# Designing a nanobody against a Rhodococcus ASCH domain protein

Target, an ASCH domain-containing protein from Rhodococcus: MIIEVTEKIVRVRESDDLKRLHAEFSAVPPSAVAANVLVTSGLASAVEGDHILVSASALRELAGQSATTQDWSDSYQKMIDYAAGKGWYNPAADTIRVHIEVATTHHSE

Starting nanobody, numbered sequentially along the chain: QVQLQESGGGLVQTGGSLRLSCKASGRNLGLYRMAWSRQAPGKQREFVASIPWSGGTIYYSGSVKGRFTVSRDNAKETVYLQMNDLKPEDSAVYYCAALRLIAEPGIAEITFYWGRGTQVTVSS

All structures and binding outcomes here come from computed models of the complex, not from measurement.

## Design 1

What happens if the binder's CDR3 loop takes L to A at position 101 and I to V at position 107?

Prediction: Binding is essentially unchanged, and the parent stays. V107 rests against target R11 as I107 does. L101 only grazes target L62 and Q65, so shortening it may sacrifice little.

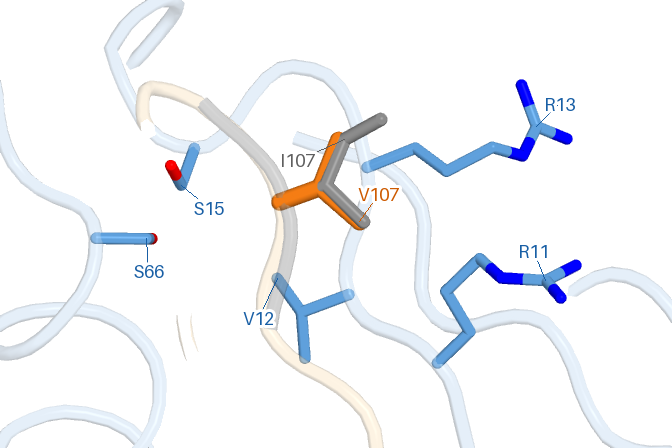
I to V at position 107 near target R11 and R13, with the old side chain gray, the new one orange and target residues blue. Only one of the repeated predictions is pictured each time, with dashes for its possible hydrogen bonds; some don't hold up in repeat predictions, and the text doesn't count them.

## Design 2

How does CDR3 respond to L to E at position 99 and I to N at position 110?

Prediction: A large predicted loss. In the parent, L99 brushes target T40 and S41, while I110 packs against target L62 and pairs backbones with target V10. The variant cannot be placed reliably, but polar groups plausibly cost more to bury here.

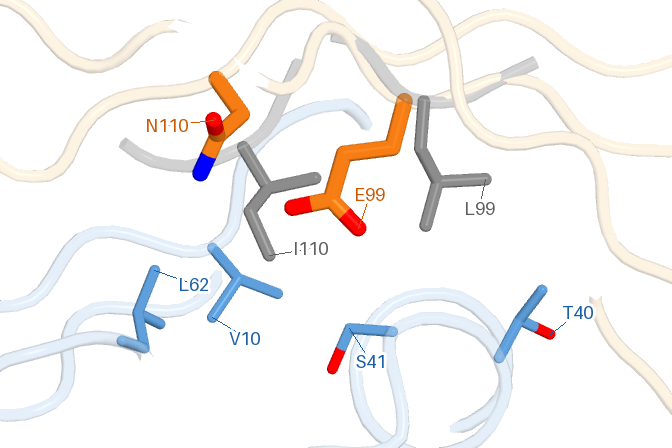
I to N at position 110 and L to E at position 99, overlaid on the parent's pose near target V10, T40, S41 and L62.

## Design 3

What about L to V at position 99 with P to G at position 105?

Prediction: This design is predicted to bind far worse, and its placement is uncertain. The old contacts do not explain why, since L99 is peripheral and P105 only skims target S66 and T68. Either residue might help shape the loop.

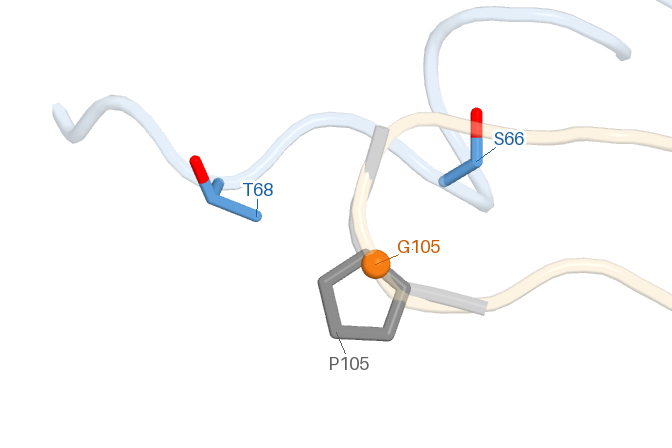
P to G at position 105, near target S66 and T68.

## Design 4

Suppose CDR3 takes E to Q at position 109 and F to Q at position 112. What follows?

Prediction: It is expected to be a much weaker binder. Q109 still touches target I9 but lacks the charge for E109's salt bridge to target R11. F112 pairs backbones with target K8 and lies against K8 and the target helix at V37, T40 and S41; Q112 instead hydrogen-bonds to the backbone of target V33. The pose shifts, with the loop slipping along the target strand.

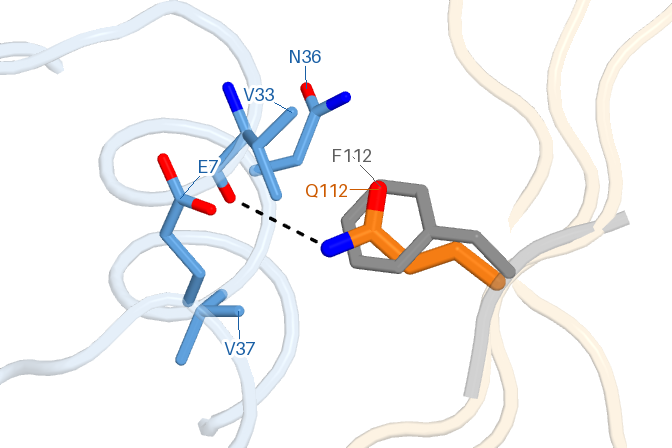
F to Q at position 112 near target V33, N36 and V37, with the parent overlaid on the new pose.

## Design 5

What do L to K at position 101 and F to D at position 112 do?

Prediction: They bring a large predicted loss. No reliable pose emerges, so the new contacts are unknown. Charges may be poorly accommodated where L101 approaches target L62 and F112 covers target V37.

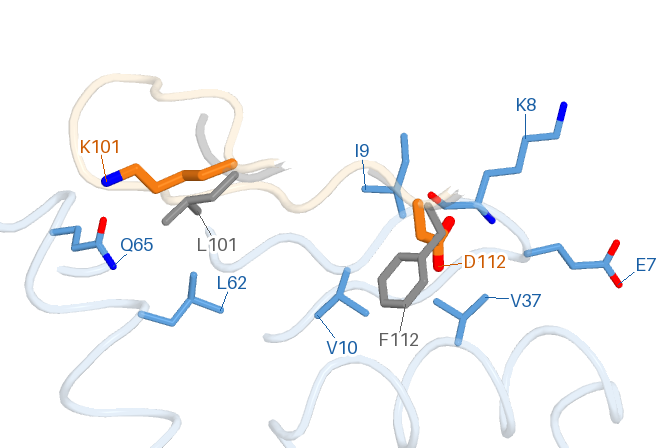
F to D at position 112 and L to K at position 101, overlaid on the parent's pose near target K8, V37 and L62.

## Design 6

And L to F at position 101 with F to S at position 112?

Prediction: Expected binding is about the same, so the parent is kept. S112 loses the backbone bond to target K8 and most of F112's packing. Meanwhile F101 settles against target L62, and binder I110 reaches target S41, which may compensate.

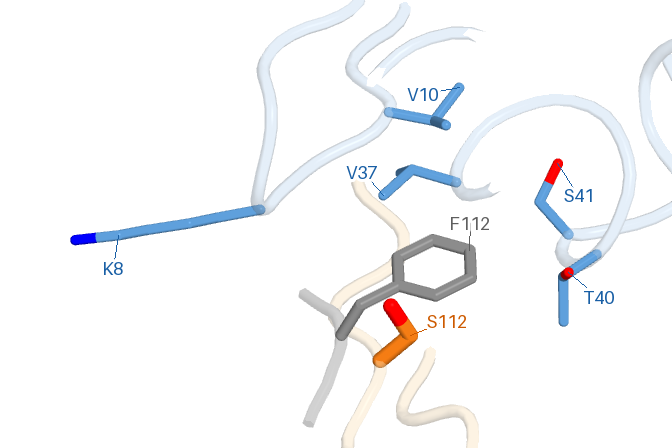
F to S at position 112, near target K8, V37, T40 and S41.

## Design 7

How does E to Q at position 109 fare alongside F to D at position 112?

Prediction: The pair is predicted to bind far worse. It removes both the charge facing target R11 and the ring against the target helix. Either could matter, and the modelled placement is too uncertain to show new contacts.

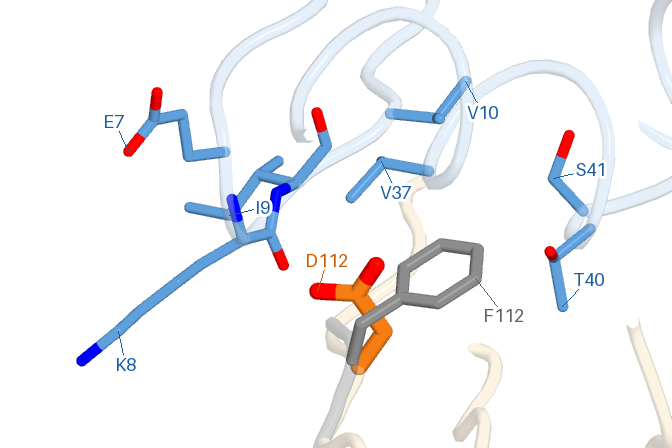
F to D at position 112, overlaid on the parent's pose near target K8, V37 and T40.

## Design 8

What should we expect from E to Q at position 104 and F to Y at position 112?

Prediction: A weaker binder is expected. Position 104 grazes target S66 either way. Y112 keeps the backbone bond to target K8, stops packing against that residue, and adds hydrogen bonds to the backbone of target V37 and S41. These may not repay the cost of stripping water from its hydroxyl, though Q104 could also contribute.

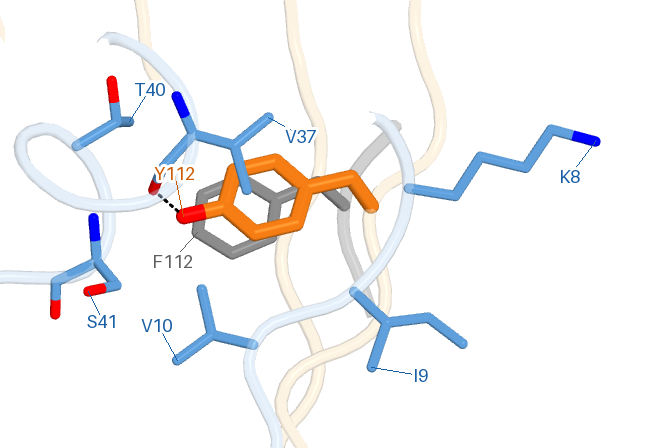
F to Y at position 112, near target K8, V37 and S41.

## Design 9

Where do L to Y at position 101 and E to D at position 104 take us?

Prediction: To a predicted gain, and this design becomes the parent. Y101 packs against target L62, which leucine hardly reaches, while D104 stays at the fringe of target S66. The ring's broader surface is a plausible cause, although neither mutation is tested alone.

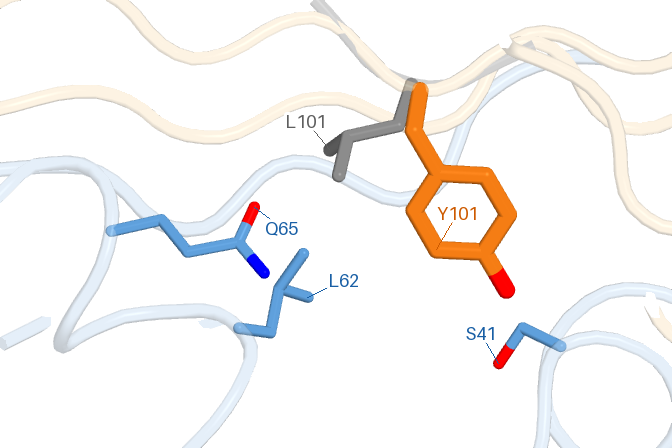
L to Y at position 101, near target S41, L62 and Q65.

## Design 10

What comes of A to L at position 103 and A to V at position 108, both in CDR3?

Prediction: The design is predicted to bind better, and both mutations carry forward. L103 stays against target Q65. V108 keeps its backbone pairing with target V12 and extends its packing from target L62 to S66, so the larger side chains may fill spare room along that helix. Elsewhere, binder Y59 in CDR2 gains a hydrogen bond to target E61, while binder Q44 and L99 lose some packing.

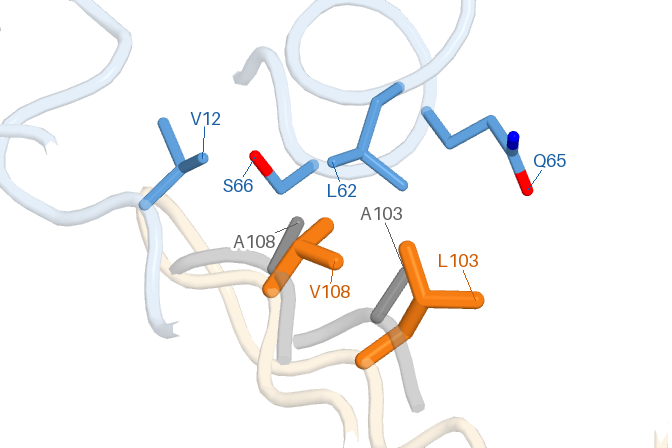
A to V at position 108 and A to L at position 103, near target V12, L62, Q65 and S66.

## Design 11

How about M to I at position 34, in CDR1, with I to Q at position 107?

Prediction: This is expected to be a stronger binder, and it becomes the parent. Neither residue at position 34 holds a target contact. Q107 lies against target R11 and R13, as the parent's I107 does, so these contacts do not explain the gain. A polar amide may suit the arginines better, or I34 may act within the nanobody.

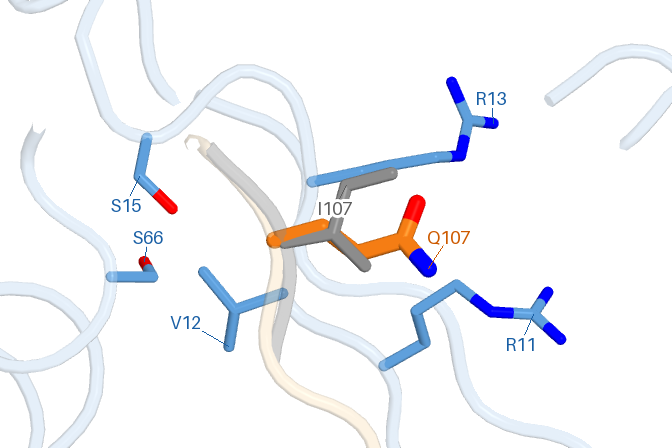
I to Q at position 107, near target R11 and R13.

## Design 12

What if this parent takes L to V at position 99 and F to N at position 112?

Prediction: The predicted loss is large. V99 sits more closely against target T40 and S41, but N112 lets go of the target, whereas F112 spans I9 and V10 on its strand and V37, T40 and S41 on its helix. The pose shifts, and binder G106 trades backbone bonds with target E14 and S15 for pairing with V12.

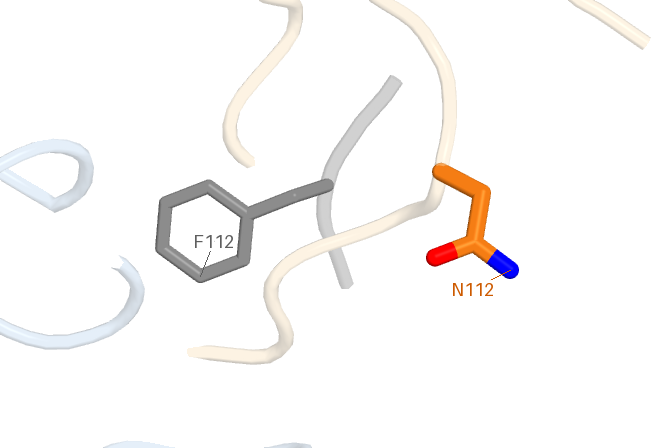
F to N at position 112, with the parent overlaid on the new pose and no target residue near enough to draw.

## Design 13

What is the effect of L to F at position 103 and E to D at position 109?

Prediction: Predicted binding holds level, and the parent stays. F103 adds target L62 to its contact with Q65. The shorter D109 loses target I9 but keeps the salt bridge to R11, suggesting that either acid can serve.

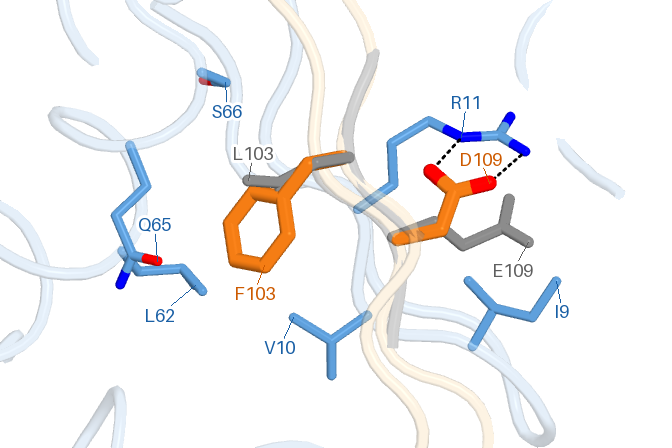
E to D at position 109 and L to F at position 103, near target I9, R11, L62 and Q65.

## Design 14

And if E to D at position 109 comes with L to F at position 99?

Prediction: Now the design is predicted to bind far worse. D109 again bridges to target R11, F99 presses on target S41, and binder F112 loses target I9. Comparison with design 13 casts suspicion on F99, whose bulk may disturb the loop.

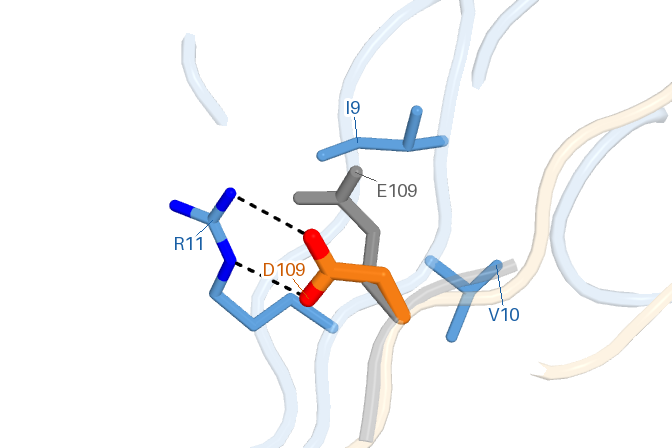
E to D at position 109, near target I9, V10 and R11.

## Design 15

How do L to A at position 99 and F to L at position 112 compare with the parent?

Prediction: A much weaker binder is expected. A99 loses its light touch on target T40 and S41. L112 keeps the backbone bond to target K8 and packing with V37 and T40, but misses I9, V10 and S41. Being nonpolar is apparently not enough for this pair.

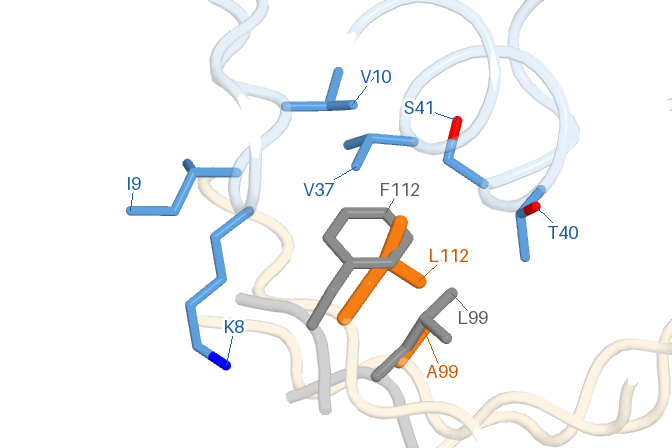
F to L at position 112 and L to A at position 99, near target V10, V37, T40 and S41.

## Design 16

What happens with Y to S at position 101 and F to A at position 112?

Prediction: A predicted loss. S101 no longer reaches target L62, and A112 retains only its backbone bond to target K8. Unlike in design 6, no ring remains at position 101, which may leave the lost packing uncompensated.

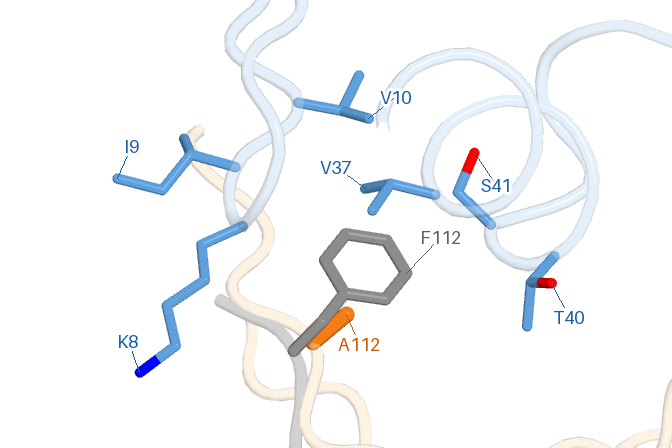
F to A at position 112, near target K8, V10 and V37.

## Design 17

Consider A to I at position 97, at the start of CDR3, and F to P at position 112. What changes?

Prediction: Expected binding drops sharply. I97 turns a glancing contact with target T40 into packing, but P112 touches only target V37. Proline has no backbone NH to donate, which may explain the lost pairing with target K8.

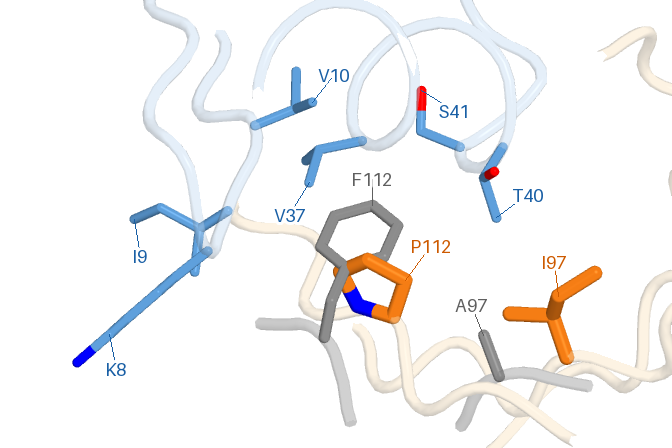
F to P at position 112 and A to I at position 97, near target K8, V37 and T40.

## Design 18

What does I to V at position 110 do together with F to P at position 112?

Prediction: The result is a large predicted loss. The loop slides, so V110 leaves target V10 and L62 for F112's former place at K8, V37, T40 and S41, and P112 merely brushes K8. Binder Y101 and L103 also come away from target L62 and Q65.

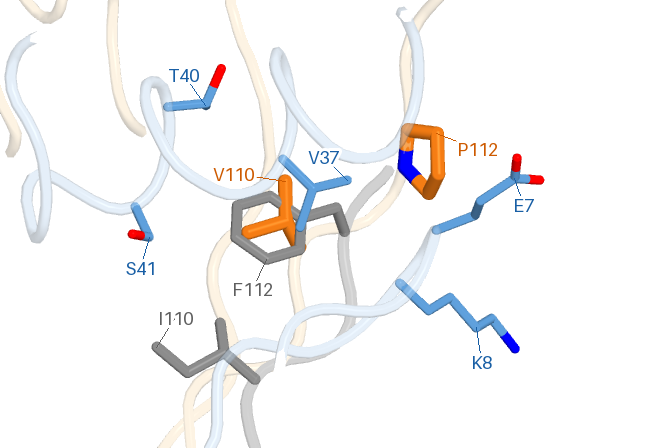
I to V at position 110 and F to P at position 112 near target K8, V37, T40 and S41, with the parent overlaid on the new pose.

## What does this target want from a binder?

The best overall is design 11, predicted to bind far better than the start, with a confidently modelled interface. It carries the mutations of designs 9, 10 and 11, giving I34, Y101, L103, D104, Q107 and V108.

Final sequence: QVQLQESGGGLVQTGGSLRLSCKASGRNLGLYRIAWSRQAPGKQREFVASIPWSGGTIYYSGSVKGRFTVSRDNAKETVYLQMNDLKPEDSAVYYCAALRYILDPGQVEITFYWGRGTQVTVSS

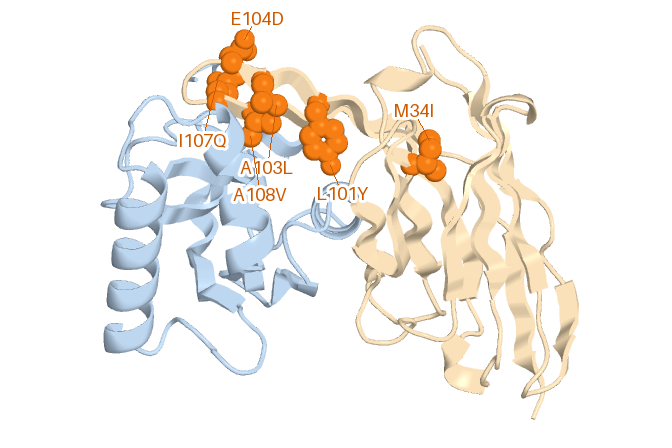
The final complex, with the target pale blue, the binder pale orange and side chains that differ from the start as orange spheres.

The predictions favor a CDR3 that runs along the target's strand, with the backbones of binder V108, I110 and F112 paired to target V12, V10 and K8, and binder G106 bonded to target E14, S15 and S66. Outside the loop, binder Y59 meets target E61, and framework W114 lies against the target helix around V37.

Toward the target's helices, the favored side chains offer nonpolar surface: F at 112, I at 110, V at 108, an aromatic ring at 101 and L or F at 103. Toward target R11 and R13, the models favor an acid at 109 and accommodate Q at 107. These preferences are inferred, since every mutation comes with a partner.

The predictions argue against replacing binder L99, because every design that does so suffers a large predicted loss despite that residue's light contact. They also caution against losing P105, making position 110 polar or neutralizing position 109. At position 112, proline, acid, amides and even tyrosine or leucine accompany predicted losses. Only serine, paired with a new ring at 101, breaks even, so phenylalanine remains the favored choice.